# Design review: a minibinder against a Shewanella SRPBCC domain

## The starting design

The target is an SRPBCC domain-containing protein from Shewanella, and the binder is a 65-residue minibinder. Every structure and binding outcome here comes from computation, with no experimental measurement behind it.

Target sequence: MLRNTHFAAINLAQMSKNKRQTVRRSILLLIILIWPSLAQAGNVPLIKTDTIIIQAKANDLYNTLLSFDRYALWNPWLFEASGDPSLGGNVWAKLWLDGKEMESNHTIITLETNKAFCWRDEMWYSFLAGGERCRYLIQQDDGSTQVSGSFQFKGVISGLSYLLYKAQMQQGMSDELLGLKTYIESNQ

Starting binder: MPEFLARLPPEQRRRFLESRERYFRDYAAGRIDPDLPPPSPDPPVYSFFRVLLRRLFGIDVPIRP

Predicted complex (target, then binder):
């Protein structure tokens, strides 16, 4: 009786020890798998579109980009928007992400007339929507404009956000620029 | 139809075209005022955040006048 209880207690201690070691190894493997993503939080690469040529003056494009209430006419990615087109203004939008429509709010951080328009995501949404987004315009001598976009994930888990959403952000920004091109060139 | 629209996921294309059609209807009916934002369709949580910012920090987040 006593030897069986002692032997059973030793076996239970070994089983508990083995379970703890298995949990420790699983936790260590998870840390190793996600550590590179966390360590990249401050150095996440820019997501860039290709540069396209739009047959319109930079001023017309800049004004169209700041006419948020008209986004429904041309923007297949941010298909509804409204807001204040001034520095520090809030811009509300609906966008398509992860096969769903989502809402977002932004604060305008850069307005360079006919050259650049940037905004930052509001921090209270989610880490998935956190970042800084720019559109760049370069007026050409022939009356056309070179247009490009960039986005950079910011925030605590920006490295993971980059791995998961890089392709969707790049595609969405490219679709926006193609929508803008189609709209502007059709109205001339 | 522009080719990029045809390559969009069908639900994304449908949602975009619905928004564009609504804009055209509102424009044709004289309901669009470029000096006013469109009506917010959205949950009180986001509107409450703006109210909270004003109350706690004195920050006004303007909607177009």
């Amino acid at each position: 009786m006593l030897r069986n209880t002692h032997f059973a207690a030793i076996n239970l201690a070994q089983m508990s020890k083995n379970k703890r070691q298995t949990v420790r190894r699983s936790i260590l493997l998870l840390i190793i798998l996600i550590w590179p993503s966390l360590a990249q939080a401050g150095n996440v690469p820019l997501i860039k579109t290709d540069t396209i040529i739009i047959q319109a003056k930079a001023n017309d494009l800049y004004n169209t980009l700041l006419s948020f209430d008209r986004y429904a006419l041309w923007n297949p990615w941010l298909f509804e928007a409204s807001g204040d087109p001034s520095l520090g203004g809030n811009v509300w939008a609906k966008l398509w992400l992860d096969g769903k429509e989502m809402e977002s709010n932004h604060t305008i951080i850069t307005l360079e007339t006919n050259k650049a328009f940037c905004w930052r995501d509001e921090m209270w949404y989610s880490f998935l929507a956190g970042g800084e987004r720019c559109r760049y315009l370069i007026q050409q001598d022939d009356g056309s404009t070179q247009v490009s976009g960039s986005f950079q994930f910011k925030g605590v888990i920006s490295g993971l956000s980059y791995l998961l959403y890089k392709a969707q952000m790049q595609q969405g920004m490219s679709d926006e620029l193609l929508g803008l091109k189609t709209y502007i060139e059709s109205n001339q | 139809m522009p080719e990029f629209l045809a390559r969009l996921p069908p639900e994304q294309r449908r949602r975009f075209l619905e928004s564009r059609e609504r804009y055209f209807r509102d424009y044709a009916a004289g309901r669009i005022d470029p000096d006013l934002p469109p009506p917010s369709p959205d949950p009180p949580v986001y509107s409450f955040f703006r109210v909270l910012l004003r109350r706690l920090f004195g920050i006004d987040v303007p909607i177009r006048p």

The starting design leans mainly on its second helix. Binder Phe16 lies against the target's Leu73 to Pro76 and Phe79, while binder Arg20, Tyr23 and Phe24 gather around target Leu73. Binder Gln12 hydrogen bonds to the backbone of target Pro76 and, with Glu11 and Arg15, meets target Trp96. The target's Glu80 forms salt bridges with binder Arg15 and Arg22 and a hydrogen bond with Ser19, and Arg15 also pairs with target Glu101.

In the binder's first helix, Phe4 rests against the target's Pro76, Leu178, Gly179 and Thr182. In the long loop after the second helix, Pro38 and Pro41 reach the target's Ser82 and Trp92, respectively. Each mutant is made from the running best, initially this design, and compared with it.

## The second helix

After arginine 20 to tryptophan, the binder is predicted to hold the target far more loosely than the running best does. Arg20 lies along the target's Ala72 and Leu73, whereas the mutant has no reliable placement from which to read contacts. A rigid indole may fit poorly where a flexible chain can follow the surface. The substitution is dropped.

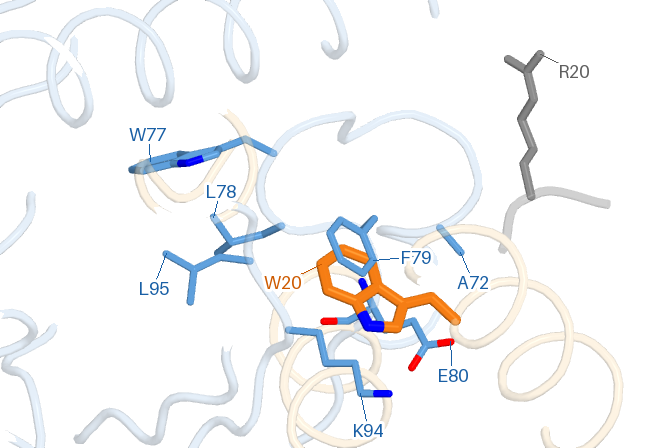
Arginine 20 to tryptophan, overlaid on the earlier pose near target Ala72, Phe79 and Glu80, with the old side chain gray, the new one orange and target residues blue. In every panel, a dashed line is a polar contact in that particular model; the discussion ignores those that don't recur across predictions.

Predicted affinity after glutamine 12 to glutamate is greatly reduced. Gln12 hydrogen bonds to the backbone of target Pro76 and touches Trp96, but the mutant's binding mode is uncertain. Proline's backbone offers only an acceptor, and charged glutamate has no hydrogen to donate, which plausibly explains the cost of so small a change in shape. Gln12 stays.

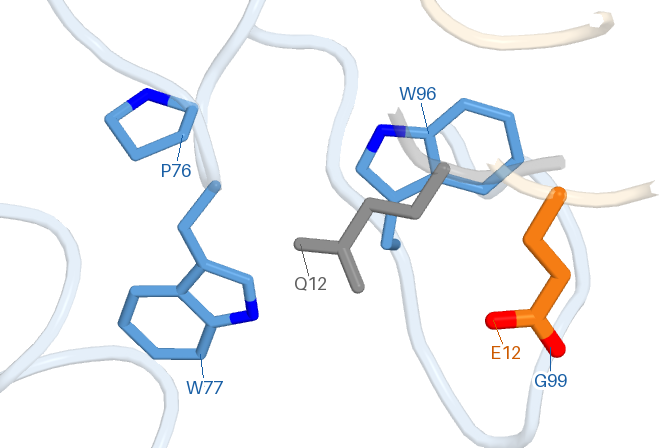
Glutamine 12 to glutamate, with target Pro76, Trp77, Trp96 and Gly99.

## The loops and the first helix

Together, leucine 8 to asparagine, proline 41 to valine and valine 61 to histidine render the binder far less potent in predicted binding. Beforehand, Leu8 grazes the target's Pro76 and Asp175, Pro41 rests on Trp92, and Val61 has no stable partner. The mutant cannot be placed with confidence. Losing a rigid proline against an aromatic ring could matter, but the substitutions cannot be separated, and none is kept.

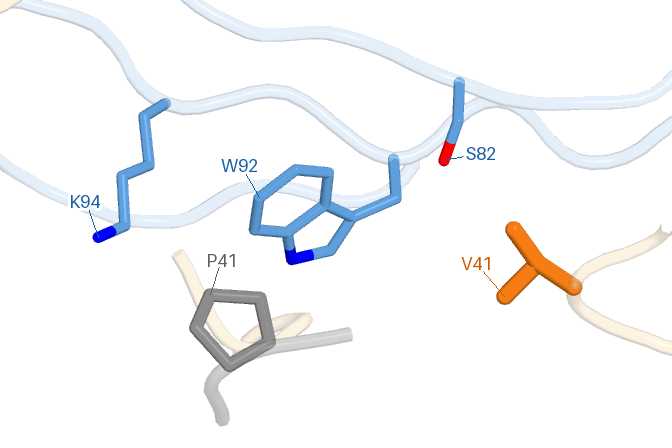
Proline 41 to valine, overlaid on the earlier pose with target Ser82, Trp92 and Lys94.

What tyrosine 46 to phenylalanine does, basically, is leave predicted binding as it was. Tyr46 has no consistent contact at this stage, while Phe46 meets target Tyr125. The binder shifts, bringing Phe48, Phe49 and Val51 against the target's Leu97, Leu128 and Asp98, respectively. These added contacts yield no clear advantage, so Tyr46 remains.

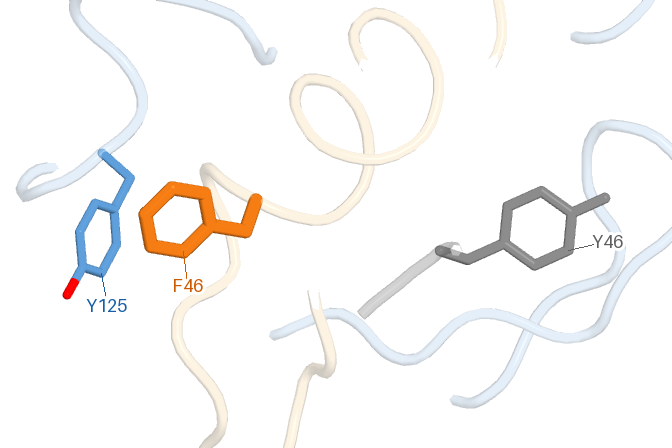
Tyrosine 46 to phenylalanine beside target Tyr125, with the old binder overlaid on the new pose.

Here phenylalanine 4 to tyrosine raises predicted binding sharply. Both rings touch the target's Pro76, Leu178, Gly179 and Thr182. The pose adjusts so that binder Leu8 settles against target Pro76 and Asp175, while binder Pro2 leaves Thr182. Tyrosine preserves the aromatic surface and adds a hydroxyl that may suit this partly polar patch, but no new hydrogen bond appears, and the contacts do not explain the size of the gain. This mutant becomes the running best.

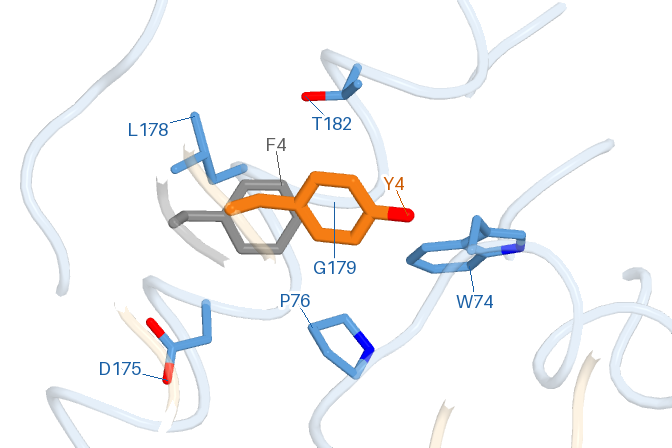
Phenylalanine 4 to tyrosine among target Trp74, Pro76, Asp175, Leu178, Gly179 and Thr182.

The combination of alanine 6 to arginine, aspartate 35 to phenylalanine and arginine 50 to serine seems to help predicted binding greatly. Positions 6 and 50 have no lasting target contact before or after. Asp35 has none either, but Phe35 lies against the target's Asp84 and Pro85. Binder Tyr23 gains a hydrogen bond to target Asp69, which Ile32 also reaches. Replacing a negative charge near Asp84 with a ring that can cover proline is chemically sensible, although no substitution can take the credit alone. All three enter the running best.

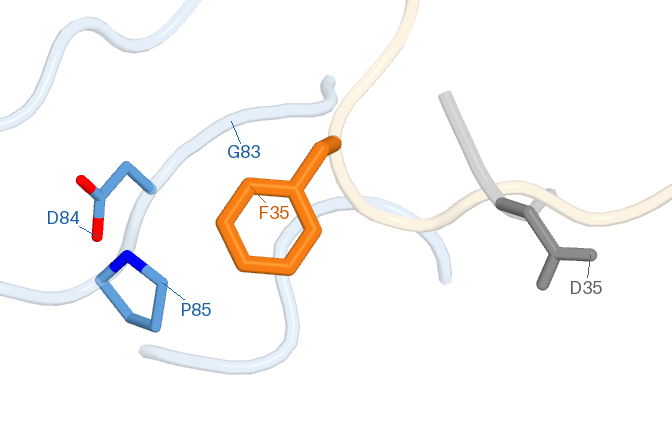
Aspartate 35 to phenylalanine beside target Gly83, Asp84 and Pro85, with the old binder overlaid on the new pose.

## Around the target's Asp69 to Pro85

After leucine 8 to glycine, glutamine 12 to phenylalanine and tyrosine 23 to histidine, the binder is expected to grip the target far more loosely than the running best does. Gly8 gives up leucine's contact with target Pro76. Phe12 touches that proline but loses glutamine's hydrogen bond and its contact with Trp96. His23 keeps none of tyrosine's interactions with the target's Asp69, Arg70, Ala72 and Leu73. The binder moves, probably because several supports go at once, and the mutant is discarded.

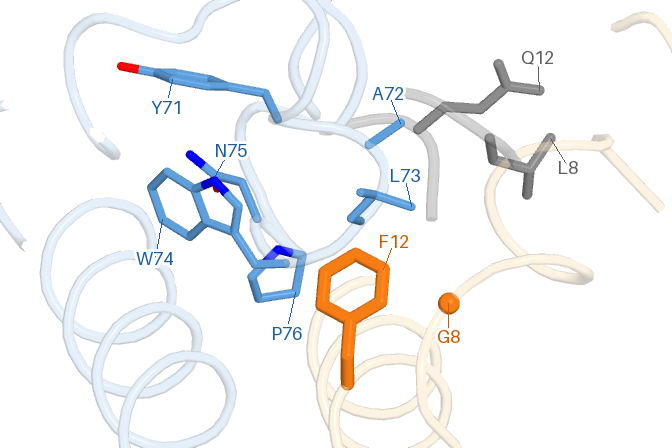
Glutamine 12 to phenylalanine and leucine 8 to glycine near target Tyr71 to Pro76, with the old binder overlaid on the new pose.

Computed affinity after phenylalanine 35 to methionine is essentially unchanged. Phe35 covers the target's Asp84 and Pro85, while Met35 lies against Gly83 and Asp84. A flexible nonpolar chain apparently serves as well here, suggesting that an aromatic ring is optional. The running best keeps Phe35.

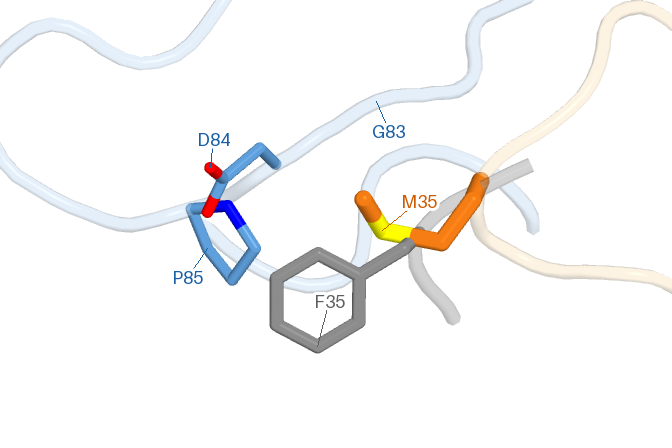
Phenylalanine 35 to methionine, with target Gly83, Asp84 and Pro85.

Phenylalanine 24 to tyrosine renders the binder neither more nor less potent in the predictions. Either ring rests on target Leu73, and the hydroxyl finds no partner on the target. The shared ring probably supplies what this contact needs, and Phe24 is retained.

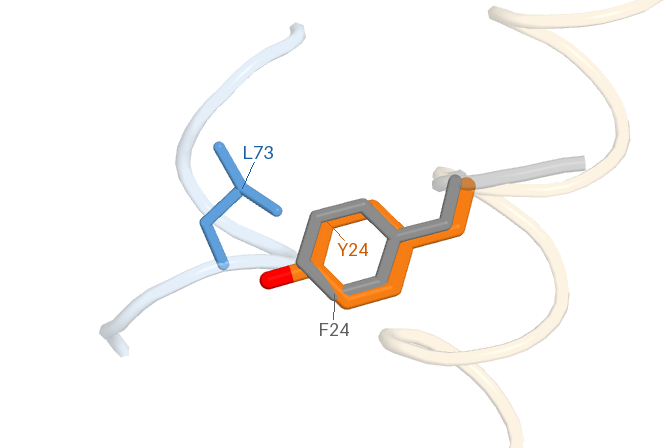
Phenylalanine 24 to tyrosine beside target Leu73.

What tyrosine 23 to leucine, proline 38 to leucine and tyrosine 46 to tryptophan do together is reduce modelled binding severely. Leu23 keeps the target's Ala72 and Leu73 but loses Arg70 and the hydrogen bond to Asp69. Position 38 moves from target Trp92 to Asp69. In the running best, Tyr46 touches target Lys100 and pairs backbone to backbone with Glu101 and Glu103, whereas Trp46 lies by Trp124 and hydrogen bonds to Tyr125. New hydrogen bonds form elsewhere in the shifted pose, but apparently cannot replace the original arrangement. The set is dropped.

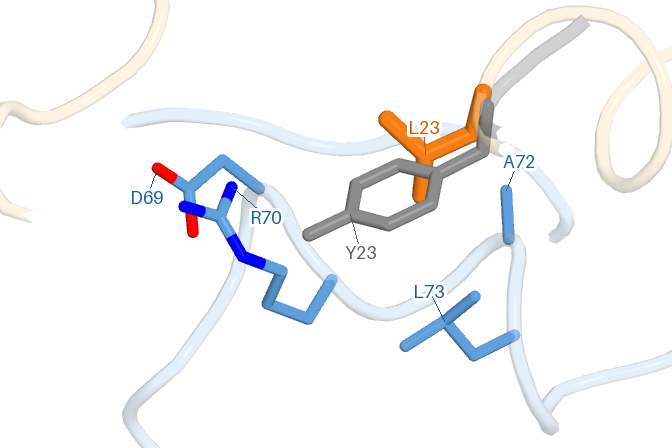
Tyrosine 23 to leucine near target Asp69, Arg70, Ala72 and Leu73, with the old binder overlaid on the new pose.

Here glutamine 12 to tryptophan, arginine 15 to threonine and leucine 36 to alanine lower predicted binding. Trp12, which can donate a hydrogen bond, preserves the link to target Pro76, keeps Trp96 and adds Trp77. Ala36 retains the backbone hydrogen bond to target Ser82. Thr15 still touches the target's Phe79 and Trp96 but lacks arginine's salt bridges to Glu80 and Glu101, and binder Ser19 loses its bond to Glu80. That polar network is the likeliest source of the loss, though this is unproven. The running best stands.

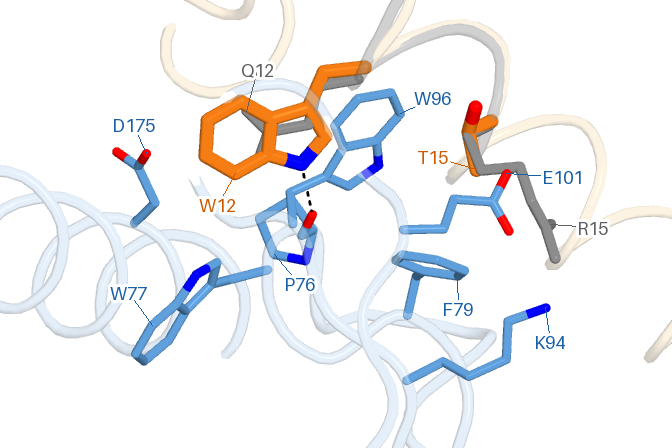
Arginine 15 to threonine and glutamine 12 to tryptophan, with target Pro76, Trp77, Phe79, Trp96 and Glu101.

## The third helix and the loop leading to it

Combining tyrosine 23 to arginine, proline 34 to lysine and phenylalanine 48 to tyrosine seems to hurt predicted binding badly. Arg23 bonds to the backbone of target Asp69 and keeps Ala72 and Leu73, but loses Arg70. Lys34 forfeits proline's contact with target Asp69 and its backbone bond to Gly83. Phe48 occupies a largely hydrophobic pocket formed by the target's Leu97, Met102, Tyr125, Ala129, Phe153, Ser161 and Tyr165. Tyr48 hydrogen bonds to Ser161 there but loses Phe153. Binder Ser19 and Arg22 also release target Glu80. The damage appears spread across the interface, and nothing is carried forward.

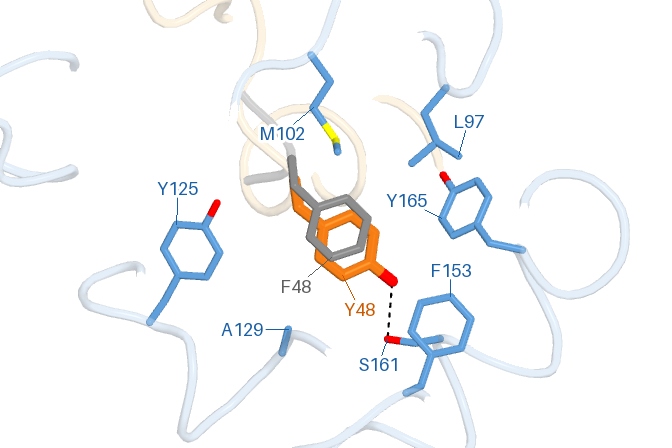
Phenylalanine 48 to tyrosine among target Leu97, Met102, Tyr125, Phe153, Ser161 and Tyr165, with the old binder overlaid on the new pose.

After serine 47 to asparagine, the binder is modelled as holding on about as tightly as the running best does. Both small polar residues touch target Tyr125, so the exchange seems to preserve their role. Ser47 stays.

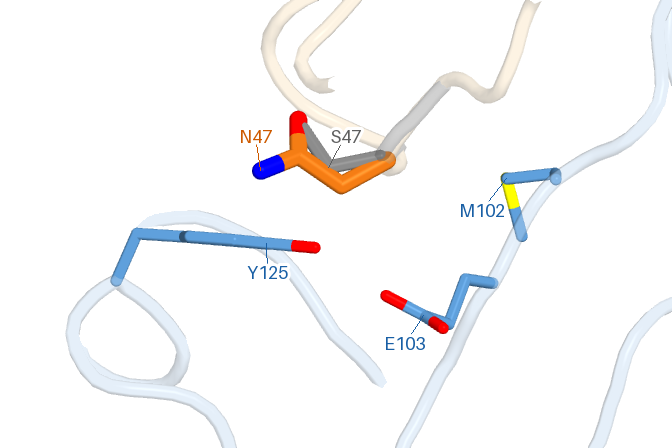
Serine 47 to asparagine, with target Met102, Glu103 and Tyr125.

Expected affinity after proline 44 to valine is about the same. Pro44 only brushes target Glu101, and Val44 has no regular partner, while binder Phe35 picks up target Gly83. This proline seems to contribute little directly, but with no gain the substitution is not adopted.

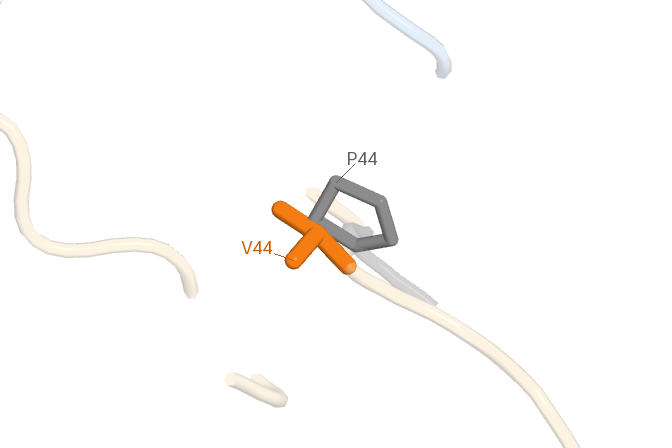
Proline 44 to valine, with no target residue near enough to be drawn.

## The aromatic and charged contacts of the helices

Phenylalanine 16 to arginine, arginine 20 to lysine and phenylalanine 35 to leucine together render the binder much less potent in computed binding. Arg16 retains target Phe79 but loses the whole stretch from Leu73 to Pro76. Lys20 leaves the target's Ala72 and Leu73, and Leu35 leaves Asp84 and Pro85. As the binder shifts, Tyr4 comes away from target Leu178, Gly179 and Thr182. Putting a charge on the largely nonpolar surface under position 16 is a plausible cause, though it is not tested alone. The mutant is set aside.

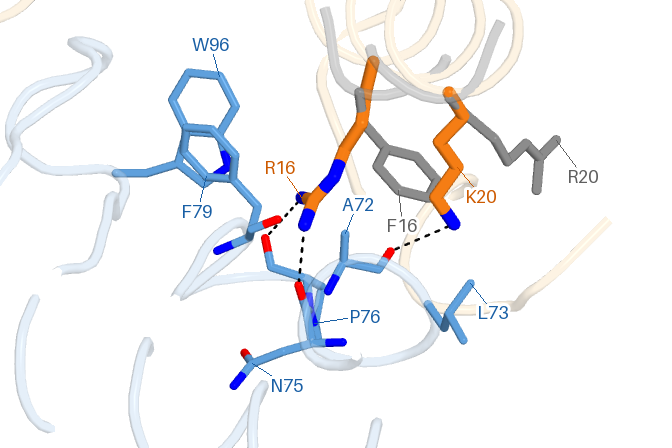
Phenylalanine 16 to arginine and arginine 20 to lysine near target Ala72, Leu73, Pro76 and Phe79, with the old binder overlaid on the new pose.

What arginine 20 to methionine, tyrosine 46 to glutamate and phenylalanine 48 to tyrosine do, in sum, is reduce predicted binding. Met20 keeps target Leu73 but loses Ala72. Glu46 keeps target Lys100 and the backbone bond to Glu103, but not the one to Glu101. Tyr48 again trades target Phe153 for a hydrogen bond to Ser161, and binder Arg64 loses its salt bridge to Glu103. An extra acid may be unwelcome among the target's glutamates, though the cost could be shared. The running best is unchanged.

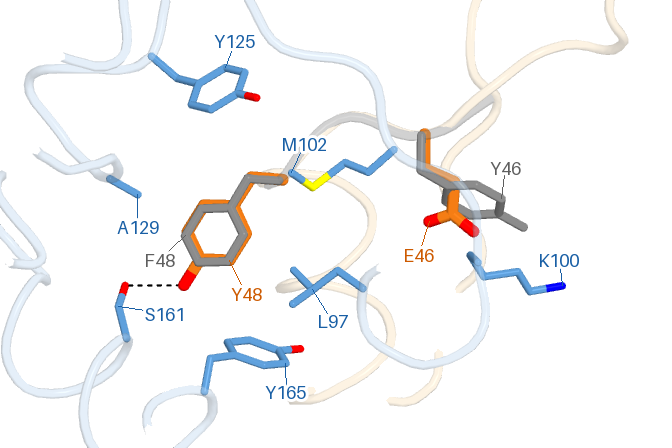
Phenylalanine 48 to tyrosine and tyrosine 46 to glutamate, with target Leu97, Lys100, Met102, Tyr125, Ser161 and Tyr165.

Here leucine 8 to isoleucine, arginine 15 to aspartate and arginine 54 to alanine lower predicted binding steeply. Position 8 moves from target Pro76 to Trp96. Ala54 removes a like charge near target Lys100, along with most of that contact. Asp15 keeps none of arginine's interactions, and in the altered pose binder Tyr4 loses target Leu178, Gly179 and Thr182. Repulsion from the target's Glu80 and Glu101 is a reasonable inference, consistent with the milder loss in the mutant carrying neutral Thr15. These substitutions are not kept.

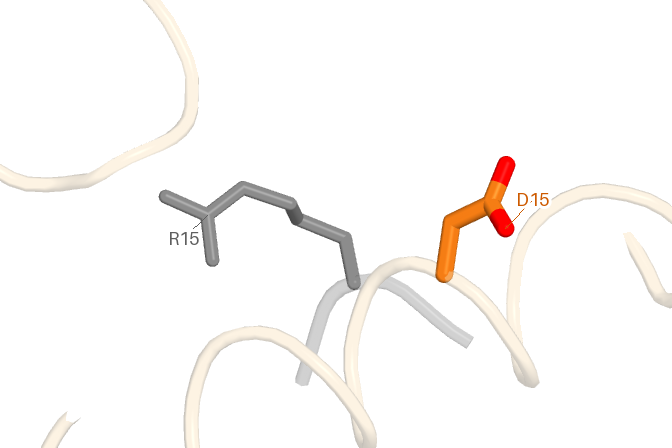
Arginine 15 to aspartate, with the old binder overlaid on the new pose and no target residue near enough to be drawn.

## What the target wants

The best design overall carries phenylalanine 4 to tyrosine, alanine 6 to arginine, aspartate 35 to phenylalanine and arginine 50 to serine. Its interface is confidently modelled, and it is predicted to bind far better than the starting design.

Final binder: MPEYLRRLPPEQRRRFLESRERYFRDYAAGRIDPFLPPPSPDPPVYSFFSVLLRRLFGIDVPIRP

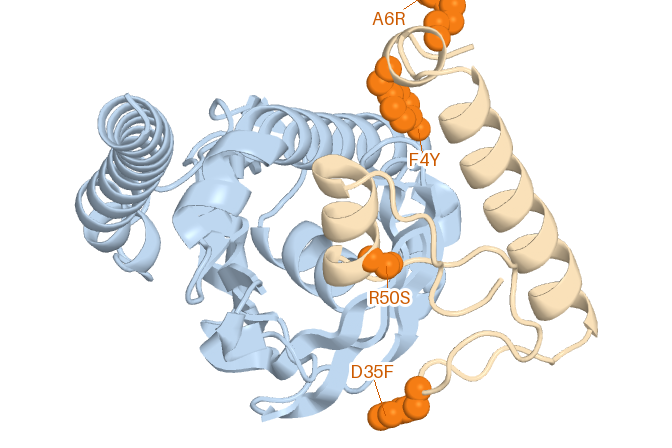
The final complex, with the target pale blue, the binder pale orange and the side chains that differ from the start as orange spheres.

On the binder's first two helices, the predictions favor tyrosine at 4, a hydrogen bond donor at 12 for target Pro76, and arginine at 20 along target Ala72 and Leu73. Each of these preferences rests on a single substitution. Combined mutants suggest keeping Arg15 between the target's Glu80 and Glu101, Phe16 on its nonpolar patch, and Tyr23 reaching Asp69.

Further along, the predictions favor phenylalanine or methionine at 35, intact backbone bonds from positions 34, 36 and 46, and Phe48 in the pocket lined by target Phe153, although these features are not individually shown to be essential. Positions 24, 44 and 47 tolerate the modest changes tried. The predictions argue against glutamate at 12 and tryptophan at 20 and, less directly, against an acid at 15, a charge at 16, or new contacts bought by displacing established ones.